Q: What is the target, and where does the binder sit on it?

A: It is a blue (type 1) copper domain-containing protein from a Nitrosopumilales archaeon, possibly just one domain of it. The binder, a nanobody, sits on a patch made mostly of loops, with both hydrophobic and acidic residues. All structures and outcomes here are model predictions, untested by experiment.

Q: Here is the target: MDGSSEQGMPDYDPDVANVPKGHVVEWTNNDSMVHTVTSSIDFGETFDSGLLNSGEKFLISTNDLSLGAYEYMCIVHPWMVSTLVVEE

And here is the starting nanobody, numbered sequentially rather than by an antibody scheme: QVQLQESGGGLVQAGGSLRLSCAVSGIIFSEAYMYWYRQAPGKQRELVAIILPNGRTKYADSAKGRFTISRDNTKNTVYLQMDNLKPEDTAVYYCNAILDRVDYWGQGTQVTVSS

A model of the two together, with the target as the first chain:
């Protein structure tokens, strides 16, 4: 990670998640900071967790997603980016 | 040179309203992620509200229903309308912008809510 944000700036884990279509994906905010899981290209139209406080969770059913890659980000920390891949 | 200049703070009685402004120069404002944060004495700085480049907004729980963030891309200005103010809202309010992975902060404006 390049830049000055490294202190208290966690990344998503994993950087790329591959899931079969039809599975549910769960994100948990394990940090003390607020985060979001927000689809990047459309500013959350495809999915958006809203503000997740420490310990809060967000779930997506992949039944409603087409096959392919979905980049997502934290809008509080827009440098935090990851990818969800929905596959067969 | 990038500048973020907050204004509109002051002393107000509980139940009152204030409108904060943050004028931004030196960056492409229409592409910036804009934020309001606040910091009360002895506490950590906390997020209040976010407005995205496309105009979508998000609010911390403490602000929902009482505060409204907005932006005017023709004036390069972000606003925070604060209604039904409580003594707990007393803090220095900071304007924050992120563009191209660079983080810019204003100097803050004091809001004091008396009971």
């Amino acid at each position: 990670m390049d830049g000055s944000s490294e202190q208290g700036m966690p990344d998503y884990d994993p950087d790329v998640a591959n899931v079969p279509k039809g599975h549910v994906v769960e994100w948990t905010n394990n940090d003390s900071m607020v985060h979001t899981v927000t689809s990047s290209i459309d500013f959350g139209e495809t999915f958006d967790s809203g503000l997740l406080n420490s310990g809060e969770k967000f779930l997506i059913s992949t039944n409603d997603l087409s096959l392919g890659a979905y980049e997502y980000m934290c809008i509080v920390h827009p440098w935090m980016v990851s990818t969800l891949v929905v596959e067969e | 040179q990038v500048q973020l200049q907050e204004s509109g703070g002051g002393l107000v009685q509980a139940g009152g309203s204030l409108r904060l402004s943050c004028a931004v120069s030196g960056i492409i404002f229409s592409e910036a992620y804009m934020y309001w944060y606040r910091q009360a004495p002895g506490k950590q700085r906390e997020l209040v509200a976010i407005i995205l480049p496309n105009g979508r907004t998000k609010y911390a729980d403490s602000a929902k229903g009482r505060f409204t963030i907005s932006r005017d891309n023709t004036k390069n200005t972000v606003y925070l309308q604060m209604d039904n103010l409580k003594p707990e809202d007393t803090a220095v309010y900071y304007c924050n912008a992120i563009l191209d992975r660079v983080d810019y902060w204003g100097q803050g404006t004091q809001v004091t809510v008396s009971s």

Each step alters the best nanobody so far, the reference. What does Y33I/Y35A/R56T do?

A: In CDR1, Y33 touches target F43, M73 and P78, while Y35 meets target V76 and hydrogen-bonds to the I75 backbone. In CDR2, R56 bonds to the target's F43 backbone. The variant underperforms in silico and has no reliable pose, so no single swap can be blamed.

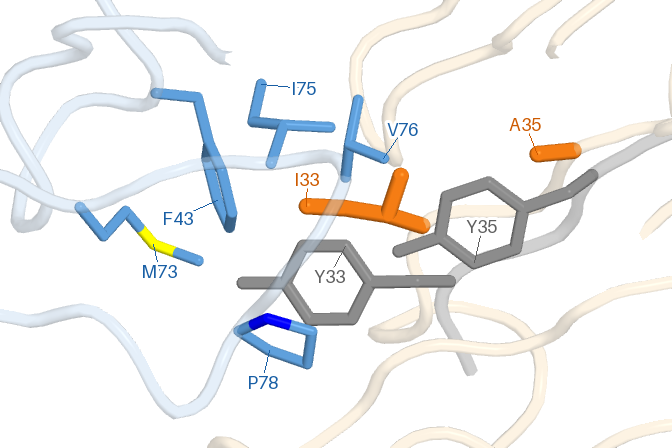
Y33I/Y35A near target F43, I75 and P78, with old side chains gray, new ones orange and target residues blue. In every panel, a dashed line is a polar contact in that particular model; only those that persist from model to model count as bonds in the text.

Q: What about Y33M?

A: This replaces the ring lying against target F43, M73 and P78. It is predicted to be advantageous and becomes the reference. Methionine keeps F43 and P78, binder N54 gains a bond to the target's D42 backbone, and binder R101 leaves target W79. A flexible side chain may let the loops settle differently.

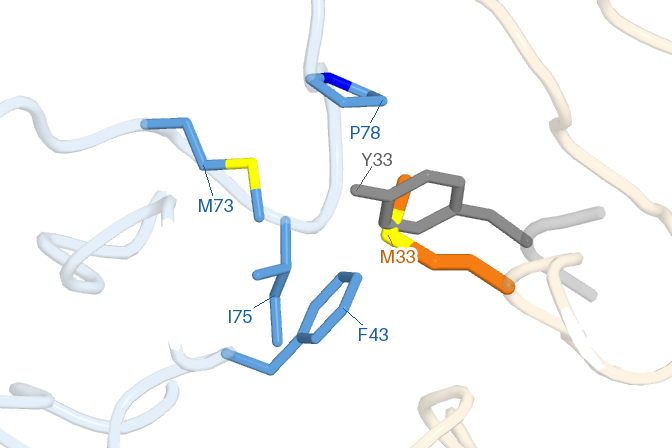
Y33M beside target F43, M73, I75 and P78.

Q: And L52N/R56L/L99R?

A: CDR2's L52 rests on target F43 and I75. R56 now contacts target F43 and G44 and forms a salt bridge with D48, while CDR3's L99 has no stable partner. The combination is predicted to be damaging. Its pose is uncertain, but losing both hydrophobic packing and a charge pair could be responsible.

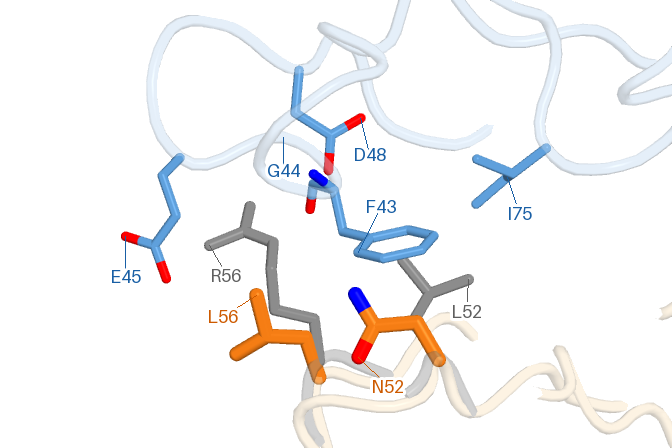
L52N/R56L overlaid on the reference pose, near target F43, D48 and I75.

Q: How does L99R/R101L/V102I fare?

A: None of these CDR3 residues consistently touches the target in the reference. The variant outperforms it in silico, and all three swaps carry forward. Only L101 gains a contact, with target P78. Leucine suits proline's nonpolar ring, though this step cannot separate the three contributions.

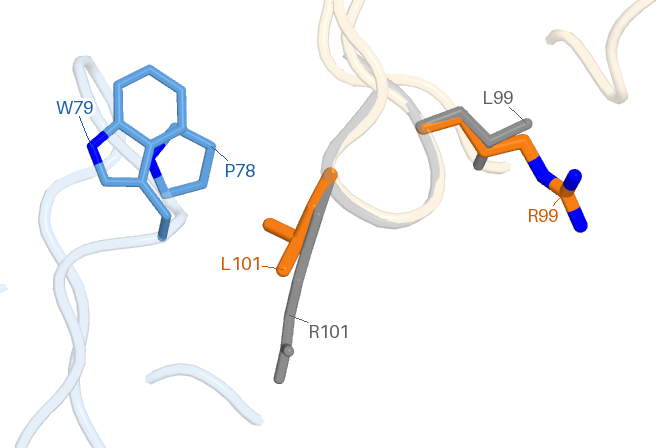
L99R/R101L with target P78 and W79.

Q: What happens with Y35Q/I50R/L52R?

A: All three original residues meet target I75: Y35 bonds to its backbone, while CDR2's I50 and L52 lean against it, L52 also reaching target F43. The step underperforms badly in silico. No dependable pose emerges; two arginines are probably a poor match for this hydrophobic spot.

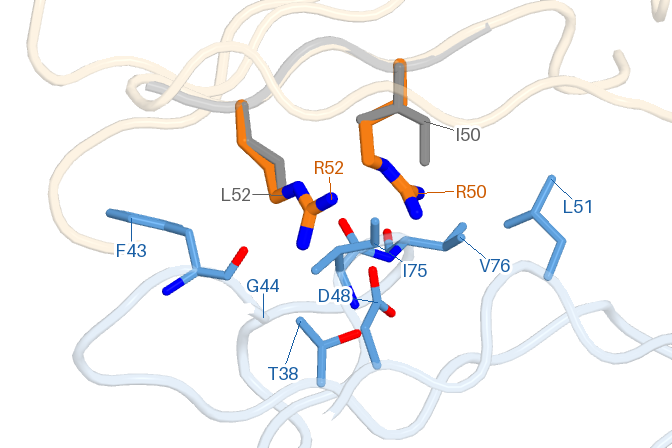
I50R/L52R overlaid on the reference pose, near target F43, D48 and I75.

Q: And K58H?

A: CDR2's K58 forms a salt bridge with target D48 and touches G50, L51 and I75. Histidine outperforms it by a wide margin in silico and joins the reference. H58 hydrogen-bonds to D48 and retains L51 and I75, while binder R56 adds packing against D48. The compact ring may fit this partly polar spot while leaving room for the arginine.

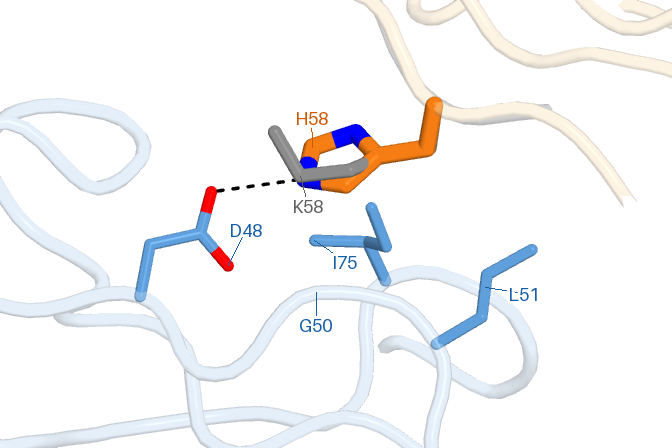
K58H among target D48, G50, L51 and I75.

Q: What does R56L do alone?

A: R56 lies against target G44 and D48, pairing with the latter's charge. The swap is predicted to be severely damaging. Leucine only grazes target F43 and D48 and cannot form a salt bridge, which likely explains the cost.

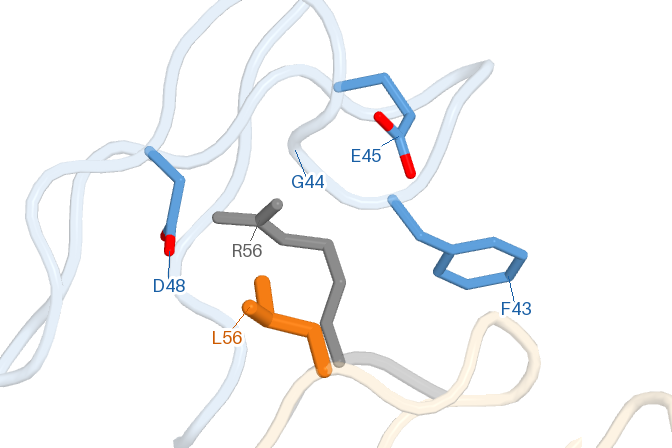
R56L near target F43, G44, E45 and D48.

Q: How about Y35I?

A: Y35 hydrogen-bonds to the target's I75 backbone. In silico, the variant underperforms sharply. Isoleucine scarcely reaches I75, binder H58 loses that residue too, and framework D61 loses a bond to target N53. Tyrosine's length and hydroxyl may help seat the whole binding face.

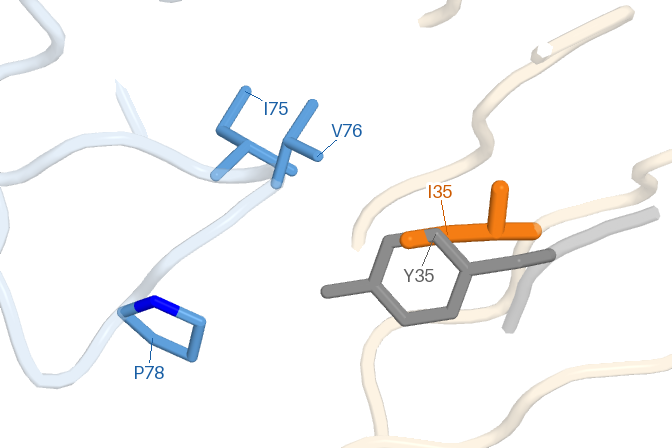
Y35I beside target I75, V76 and P78.

Q: What comes of L52D/R56M/I98M?

A: L52 covers target F43 and I75, R56 engages target G44 and D48, and CDR3's I98 touches target P78. Heavy damage is predicted, with no trustworthy pose. Adding a negative charge and removing a positive one plausibly suits this acidic site poorly.

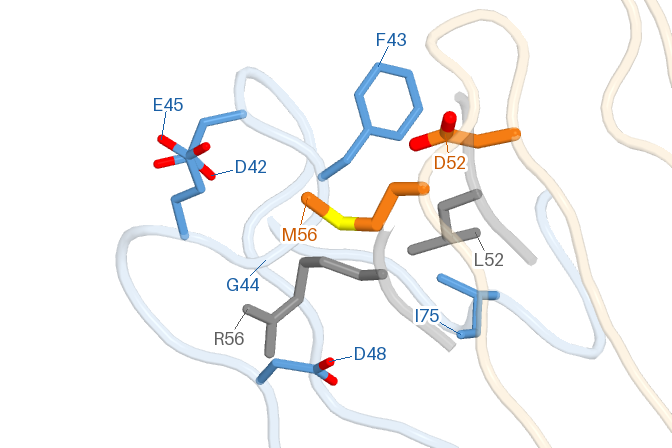
L52D/R56M near target F43, E45, D48 and I75.

Q: And Y35F/L52F/L101R?

A: Y35 bonds to target I75, L52 sits against target F43 and I75, and L101 meets target P78. This set greatly underperforms in silico. The new residues keep those neighbours, and F52 adds target T38, but F35 lacks the hydrogen bond, and binder M33, H58 and D61 each lose a contact. The missing hydroxyl is one suspect among several.

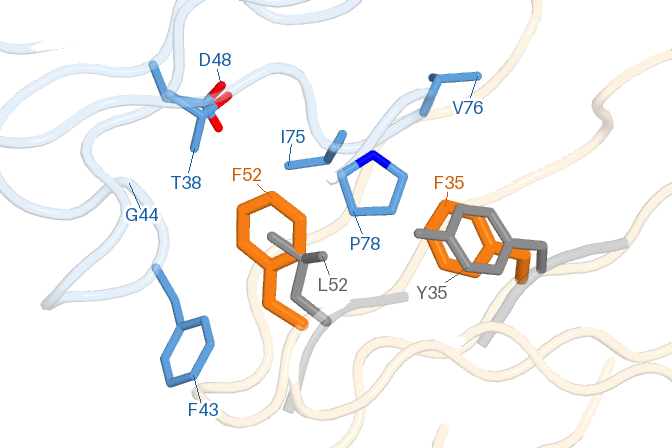
Y35F/L52F with target T38, F43 and I75.

Q: What about R56T/I98L/L101V?

A: R56 pairs with target D48, while I98 and L101 share target P78. The changes are predicted to be highly damaging. L98 holds P78, but V101 has no lasting contact, T56 merely brushes target F43, and binder N54 loses bonds to target D42 and E45. The shorter side chains at 56 and 101 seem to lack reach.

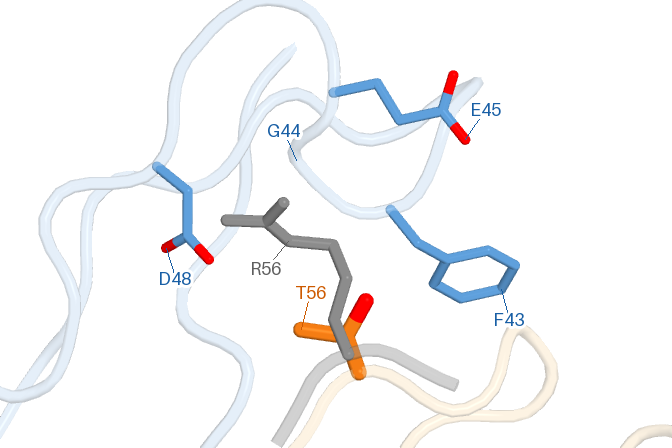
R56T near target F43, G44, E45 and D48.

Q: How does L52E fare?

A: Leucine spans target F43 and I75. Glutamate underperforms it by far in silico. It hardly touches I75, and binder M33 and P53 both lose F43, although a few contacts form elsewhere. A charge here apparently disrupts the hydrophobic cluster.

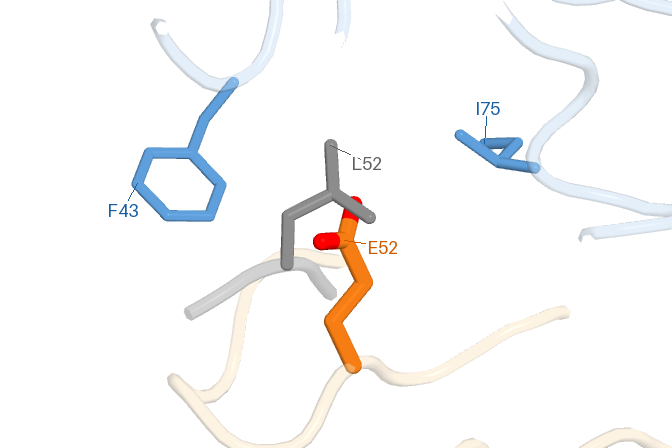
L52E beside target F43 and I75.

Q: And I50G?

A: I50 rests against target I75. Removing its side chain is predicted to be very damaging. Glycine makes no stable contact, and although binder Y35 adds packing on I75, the swap probably leaves a gap or loosens the backbone.

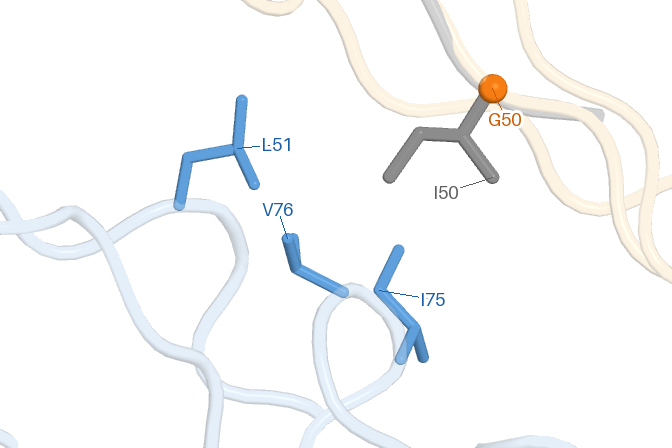
I50G with target L51, I75 and V76.

Q: What does H58L do?

A: H58 bonds to target D48 and touches L51 and I75. The variant underperforms steeply in silico. Leucine packs against target G50, L51 and I75 but cannot bond to D48, and binder N54 loses its bond to target E45. Packing alone appears insufficient here.

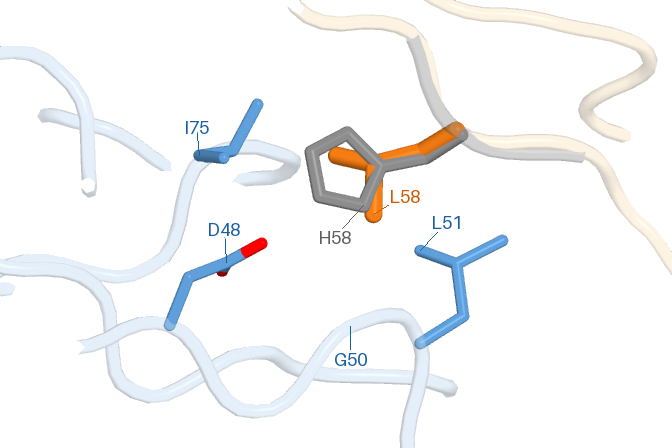
H58L among target D48, G50, L51 and I75.

Q: How about R56I?

A: The arginine contacts target G44 and D48. This swap is predicted to be damaging. Isoleucine just skims target F43, and binder N54 and D61 lose hydrogen bonds. As with leucine, the missing salt bridge is the likely cause.

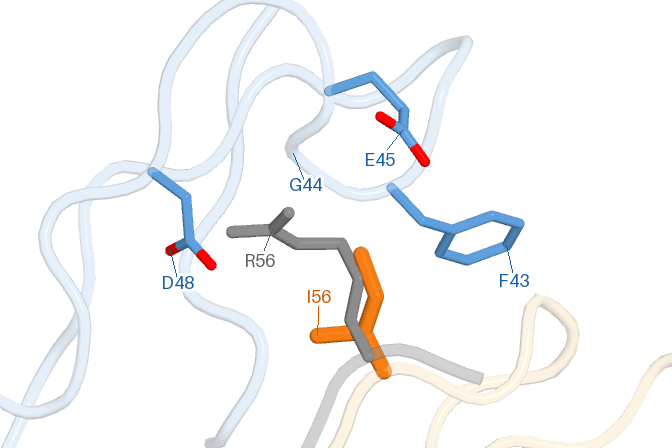
R56I near target F43, G44, E45 and D48.

Q: And Y35W/I50R/N54I?

A: Y35 and I50 meet target I75, while CDR2's N54 bonds to target E45 and the backbones of D42 and F43. The trio underperforms drastically in silico and cannot be placed reliably. Crowding around I75 and lost hydrogen bonds are both possible reasons.

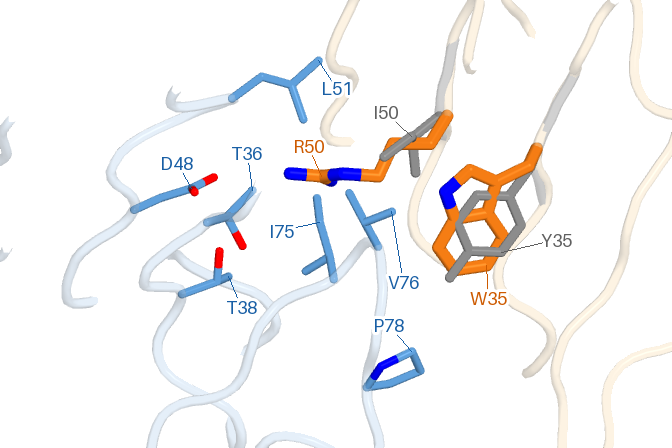
Y35W/I50R overlaid on the reference pose, near target D48, L51, I75 and V76.

Q: What happens with N54P/Y59D/L101E?

A: N54 bonds to target D42, F43 and E45, CDR2's Y59 grazes target L51, and L101 touches target P78. The predicted damage is large. P54 touches F43 without those bonds, D59 still grazes L51, and E101 loses P78. Binder R56 gains a salt bridge to target E45 but loses packing on G44 and D48. Missing bonds and added negative charge may both contribute.

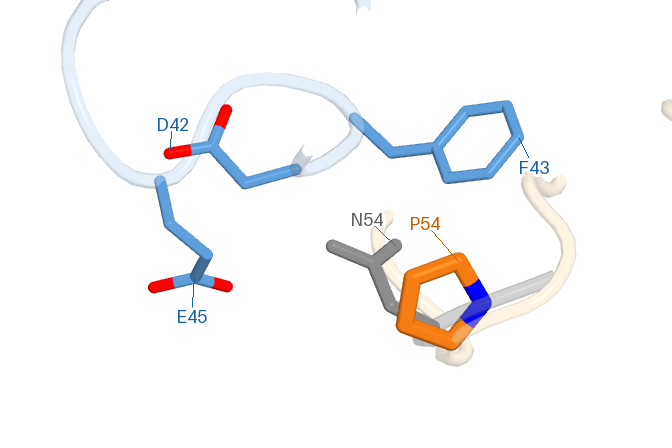
N54P beside target D42, F43 and E45.

Q: Which design is best overall?

A: The one carrying Y33M/K58H/L99R/R101L/V102I. It far outperforms the start in silico, with a confidently modelled interface. Its sequence is: QVQLQESGGGLVQAGGSLRLSCAVSGIIFSEAMMYWYRQAPGKQRELVAIILPNGRTHYADSAKGRFTISRDNTKNTVYLQMDNLKPEDTAVYYCNAIRDLIDYWGQGTQVTVSS

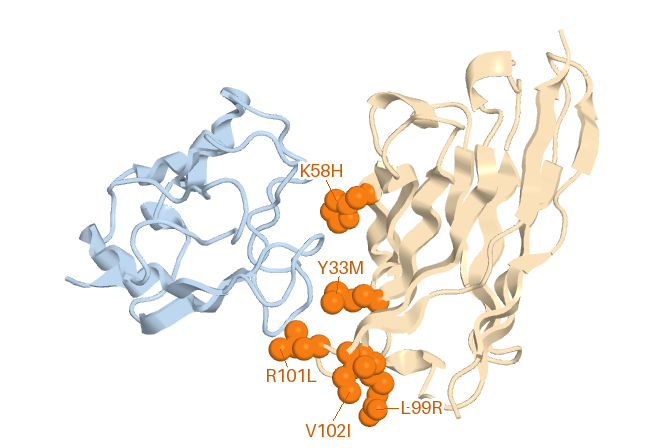
The final complex, with the target pale blue, the binder pale orange and side chains that differ from the start as orange spheres.

Q: What does this target want from a binder?

A: The predictions favor hydrophobic cover for target F43, I75 and P78, supplied by binder M33, I50, L52, I98 and L101, though the last two were never changed alone. Around that cover they favor specific polar partners: Y35 for the target's I75 backbone, R56 and H58 for target D48, and probably N54 for the target loop from D42 to E45. They disfavor a charge at binder position 52, removal of the side chain at 50, and nonpolar replacements at 35, 56 or 58 that give up a hydrogen bond or salt bridge.